Scientist: Which surface of this THAP-type domain-containing protein from Macrostomum lignano does the 90-residue minibinder cover?

The target is: MTASRRQCAAYGCQNYTNKCPAQTRFHRFPENRERCEDWARRIFRSDLLGKKNEARWKNAVVCSHHFPDSMYVCPDQRHEPGVRLMPTAYPTLQLYKETAEPYRCS

The starting binder is: SNKRLWYFLLDLREQVNWLDLFAAEEAEWLRAMIGGQSPELQRILRRLARALDRLAEAADRGDERAKRRAKREIRRLAREAMRIIEREAQ

Colleague: Mostly loops, with some strand and helix, where charged side chains mix with nonpolar patches. Every structure and outcome here is a computational prediction, unconfirmed by experiment.

Scientist: What does the binder mutation W29->F, in helix 2, do?

Colleague: It is predicted to boost binding, and this candidate becomes the incumbent. Tryptophan rests against target G82, whereas phenylalanine meets both P81 and G82. The smaller ring may fit that loop better, although binder W18 loses a hydrogen bond to the target's F29 backbone.

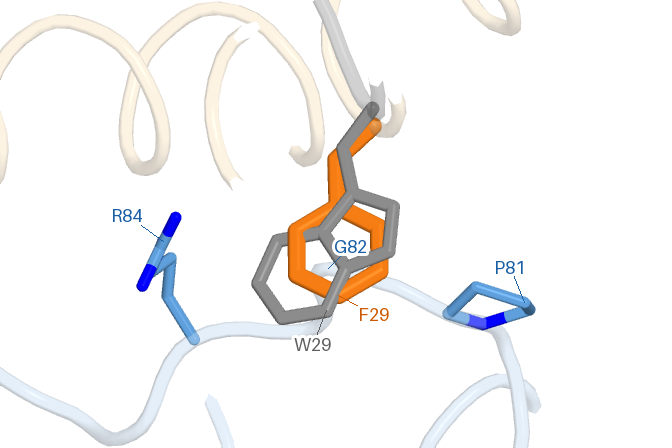
W29->F, with the old side chain gray, the new one orange, and target P81, G82 and R84 blue. Throughout, dashed lines are the polar contacts of just the one model drawn; a bond that most other predictions lack is treated as absent in the text.

Scientist: How about Y7->L/L19->F in helix 1?

Colleague: Predicted affinity is far lower. Binder Y7 lies against target V73 and P87, while L19 only grazes target R28. Losing the tyrosine ring could matter, but the candidate cannot be placed reliably, and neither mutation is isolated.

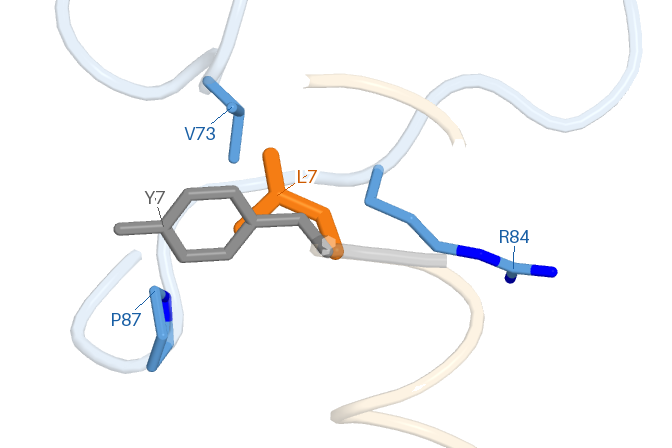
Y7->L, overlaid on the earlier pose, near target V73, R84 and P87.

Scientist: And E14->K/W18->Y, in the same helix?

Colleague: That scores below the incumbent. Binder position 14 stays peripheral with either charge. Binder W18 touches target E31, E54 and K58; tyrosine loses E54 and a backbone hydrogen bond to E31. A smaller ring may cover this patch less well, though the charge reversal could contribute.

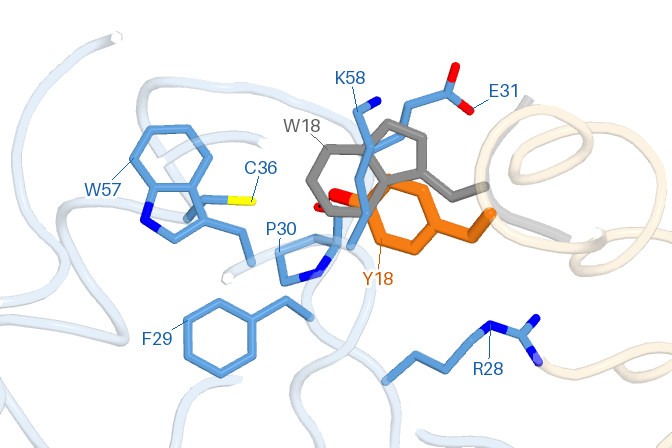
W18->Y beside target E31, W57 and K58.

Scientist: What happens with D11->S/E14->Q/L21->M/F29->Y, spanning the first two helices and their connecting loop?

Colleague: The set is computed to be unfavorable. The binder sits differently, with S11, Q14 and Y29 meeting the target's Q94 to K97 stretch, and M21 lacking leucine's contact with target N59. Serine cannot reproduce D11's salt bridges to target R28 and R84, which may help explain the move.

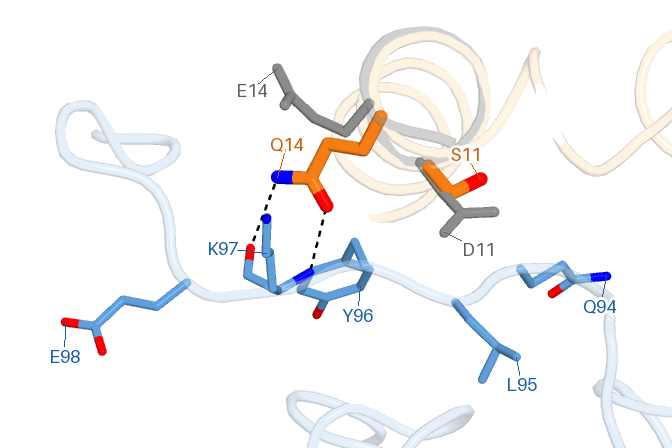
D11->S/E14->Q near target Q94, Y96 and K97, with the old binder overlaid on the new pose.

Scientist: What about Q15->L/F22->Q, in helix 1 and the loop?

Colleague: This pair is expected to enhance affinity and is carried forward. Leucine gives up glutamine's contacts with target P30 and E31. Binder position 22 trades packing against target R6 and V61 for a hydrogen bond to R28, which it still touches. An amide oxygen suits arginine, but the pose also shifts, bringing binder R4 against target Q77 and V83, so the cause is uncertain.

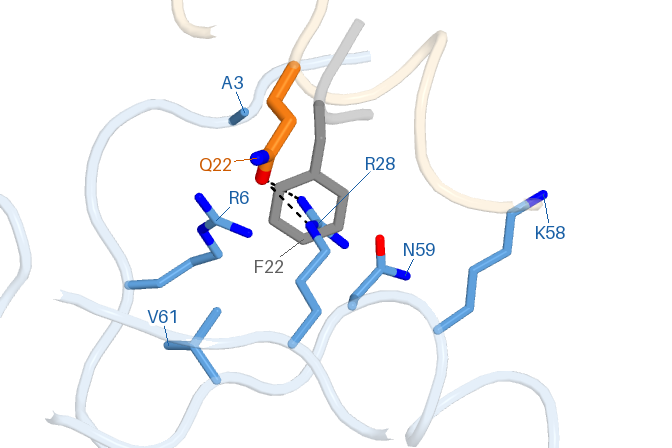
F22->Q among target R6, R28 and V61.

Scientist: How does R4->L/L21->P fare, again in helix 1 and the loop?

Colleague: It is predicted to diminish binding sharply, with no dependable placement. In the incumbent, R4 lies along target Q77, E80 and V83 and hydrogen-bonds to the P81 backbone, while binder L21 touches target K58. Leucine lacks arginine's polar tip, and proline restricts the backbone; either could hurt.

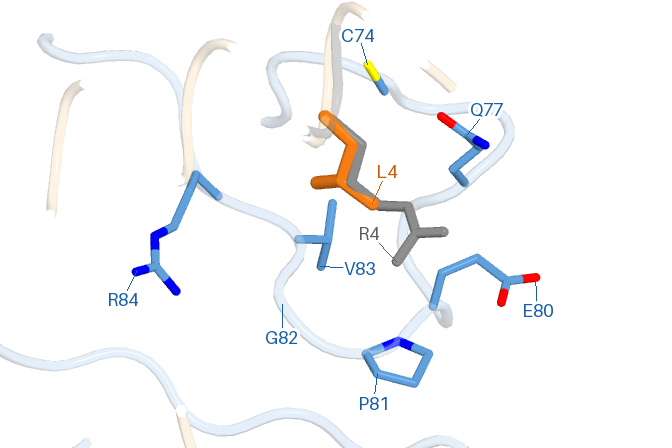
R4->L, overlaid on the earlier pose, near target Q77, E80, P81 and V83.

Scientist: And R4->Q/V16->A/E26->F/A32->P, across helices 1 and 2?

Colleague: That scores far below the incumbent, and its new contacts are too uncertain to read. Besides replacing R4, it removes binder E26's salt bridge to target R84 and shortens V16, which touches target E31. Proline could also distort helix 2 where A32 meets target P81. These effects cannot be separated.

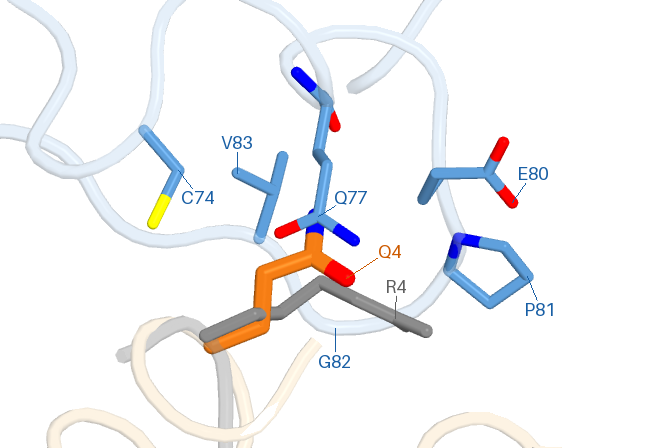
R4->Q, overlaid on the earlier pose, beside target Q77, E80 and P81.

Scientist: What of K3->Q/E26->D, in those same helices?

Colleague: It is computed to be strongly unfavorable, and no trustworthy arrangement emerges. Binder K3 hydrogen-bonds to the target's V73 backbone and touches C74, while binder E26 pairs with target R84. Both replacements are shorter, so reach may matter, and glutamine also drops a charge.

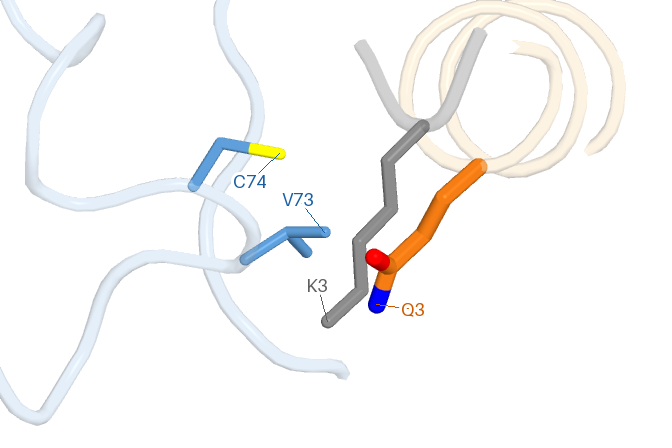
K3->Q next to target V73 and C74.

Scientist: Suppose the loop takes L21->P/Q22->F?

Colleague: Predicted affinity is much lower. Binder position 21 moves from target K58 to N59 and gains a backbone hydrogen bond to R6, while the phenylalanine meets target R6, R28, N59 and V61. However, binder V16 and N17 lose contacts with target E31, which may outweigh those gains.

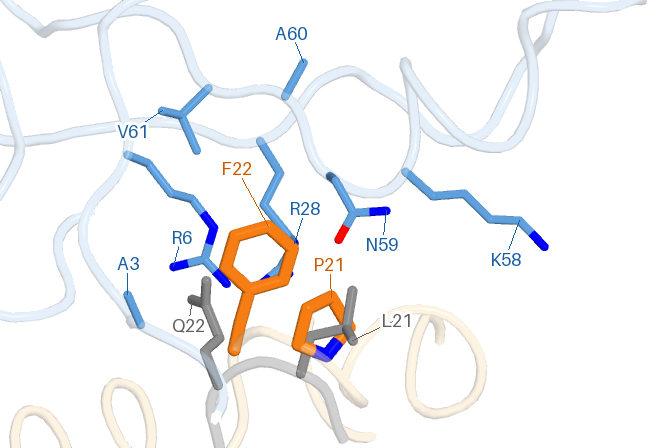
L21->P/Q22->F near target R6, R28, N59 and V61.

Scientist: And Q22->F alone?

Colleague: It is expected to reduce affinity. The ring makes that same broad contact, but glutamine's hydrogen bond to target R28 goes, as do binder N17's backbone hydrogen bonds to target E31 and K58. The milder decline suggests that proline adds its own penalty in the previous candidate.

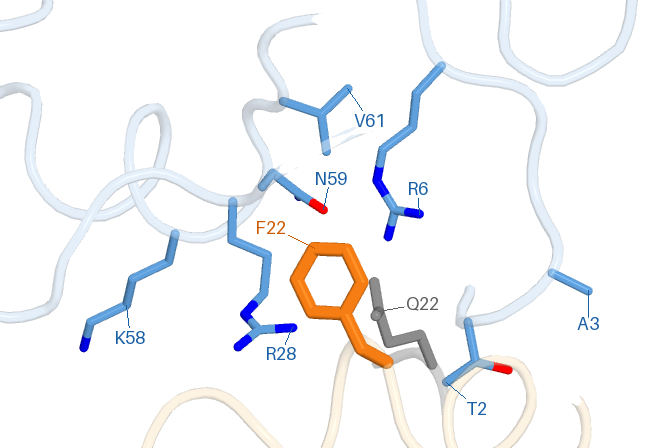
Q22->F beside target R6, R28, N59 and V61.

Scientist: What comes of Y7->F/V16->S/F29->W/M33->L, in helices 1 and 2?

Colleague: Binding is predicted to diminish greatly, leaving the placement unresolved. In the incumbent, Y7 meets target V73 and R84, and V16 meets target E31. Binder F29 covers target P81 and G82, which M33 merely brushes. The lost hydroxyl, reduced packing or bulkier ring might each contribute.

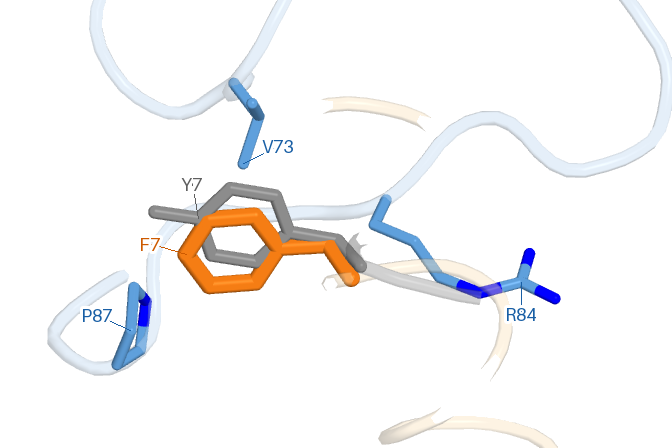
Y7->F near target V73, R84 and P87.

Scientist: How about L15->N in helix 1?

Colleague: It scores below the incumbent. Leucine has no stable partner, whereas asparagine touches target E31 and hydrogen-bonds to its backbone. Yet the pose shifts: binder K3 leaves target C74, and binder R4 loses packing with target Q77 and E80. The local gain may cost more elsewhere.

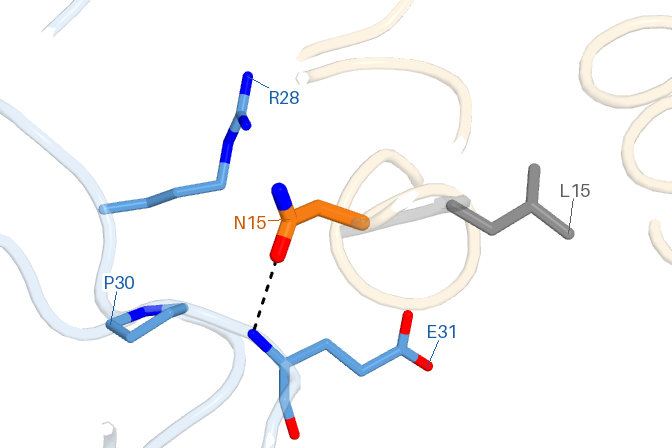
L15->N near target R28, P30 and E31, with the old binder overlaid on the new pose.

Scientist: What does R4->K/F29->N do, in helices 1 and 2?

Colleague: Predicted affinity is far lower. Lysine forms a salt bridge with target E80 and still touches V83, but lacks arginine's contact with Q77 and hydrogen bond to the P81 backbone. Asparagine stays against target P81 and G82, though with much less nonpolar surface than phenylalanine. Charge alone may not replace arginine, or the missing ring may be the problem.

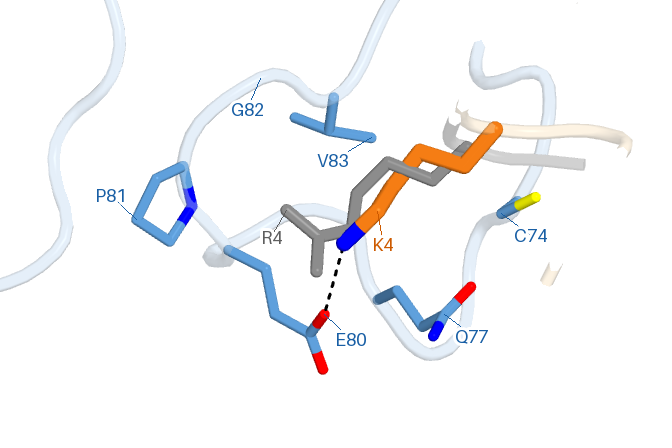
R4->K beside target Q77, E80, P81 and V83.

Scientist: And L15->N/Q22->F/R46->E/A81->G, which extends into helices 3 and 4?

Colleague: The combination is computed to be favorable and becomes the incumbent. Binder N15 bonds to the target's E31 backbone, F22 spreads over target R6, R28, N59 and V61, and binder D11 regains its salt bridge to target R28. Still, the first two mutations each lose alone, and binder positions 46 and 81 have no lasting target contact before or after. The contacts don't explain the reversal.

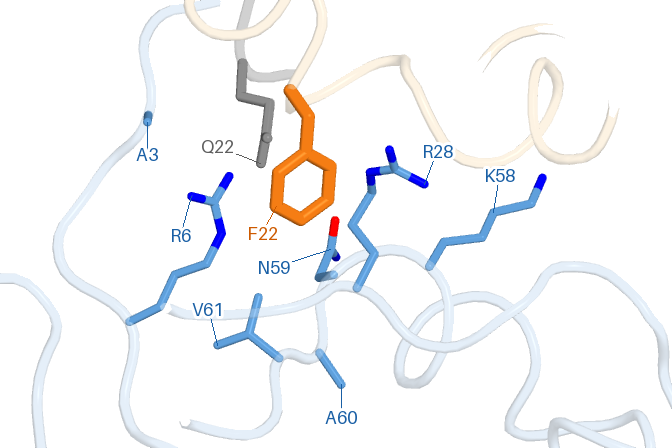
Q22->F among target R6, R28, N59 and V61.

Scientist: How does L21->I fare in the loop?

Colleague: It scores about level with the incumbent, so leucine stays. Both side chains touch target N59, though the candidate loses a backbone hydrogen bond to target R6. Their similar size and nonpolar character may make them interchangeable here.

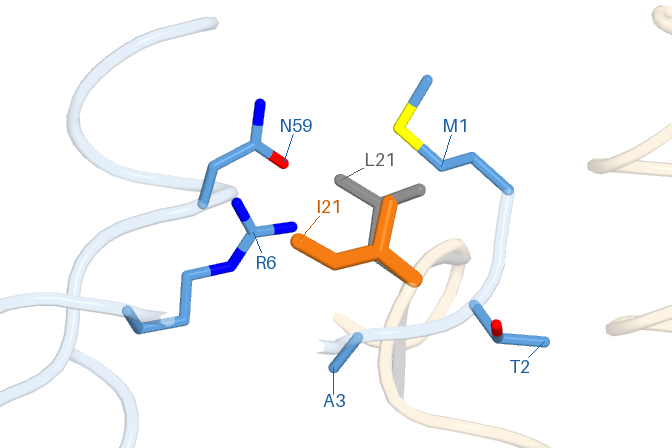
L21->I near target R6 and N59.

Scientist: What about N15->R in helix 1?

Colleague: It is expected to reduce affinity greatly. Arginine still touches target E31, but hydrogen-bonds to the target's backbone at F29 instead of E31. It also brings a positive charge against target R28, and that repulsion plausibly accounts for the drop.

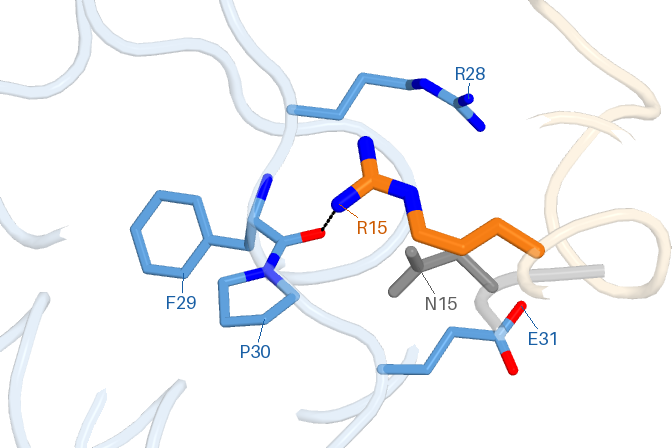
N15->R beside target R28, F29 and E31.

Scientist: Which design is best overall?

Colleague: The incumbent, which differs from the start by Q15->N/W29->F/R46->E/A81->G. It scores far above the starting binder, and its interface is predicted with confidence.

Its sequence is: SNKRLWYFLLDLRENVNWLDLFAAEEAEFLRAMIGGQSPELQRILERLARALDRLAEAADRGDERAKRRAKREIRRLAREGMRIIEREAQ

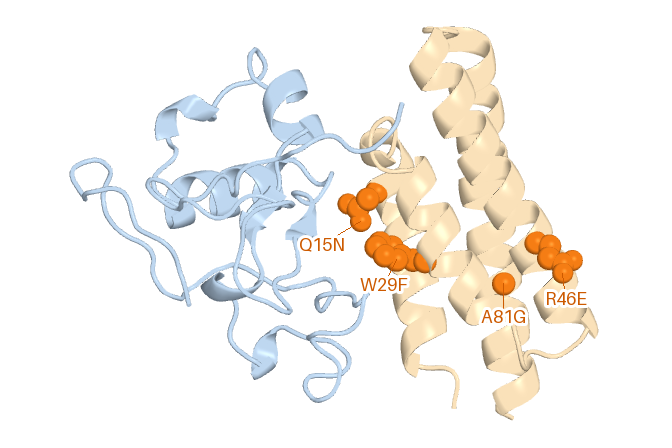
The final complex, with the target pale blue, the binder pale orange, and side chains that differ from the start as orange spheres.

Scientist: So what does this target want from a binder?

Colleague: The predictions favor acidic side chains at binder positions 11 and 26, facing target R28 and R84, and long basic ones, K3 and R4, reaching the target's backbone at V73 and P81. Small amides, binder N15 and N17, hydrogen-bond with target E31. Aromatic rings supply much of the packing: binder Y7 on target V73, M86 and P87, binder W18 on target E31, E54 and K58, and binder F29, preferred over tryptophan, on target P81 and G82. Binder position 21 accepts leucine or isoleucine, while the choices at 15 and 22 depend on the surrounding sequence.

The predictions argue against arginine at binder position 15, next to target R28, and proline at 21. Candidates replacing binder K3, R4, Y7, D11, W18 or E26 also score lower, though always with other mutations alongside, so the individual importance of those residues remains an inference.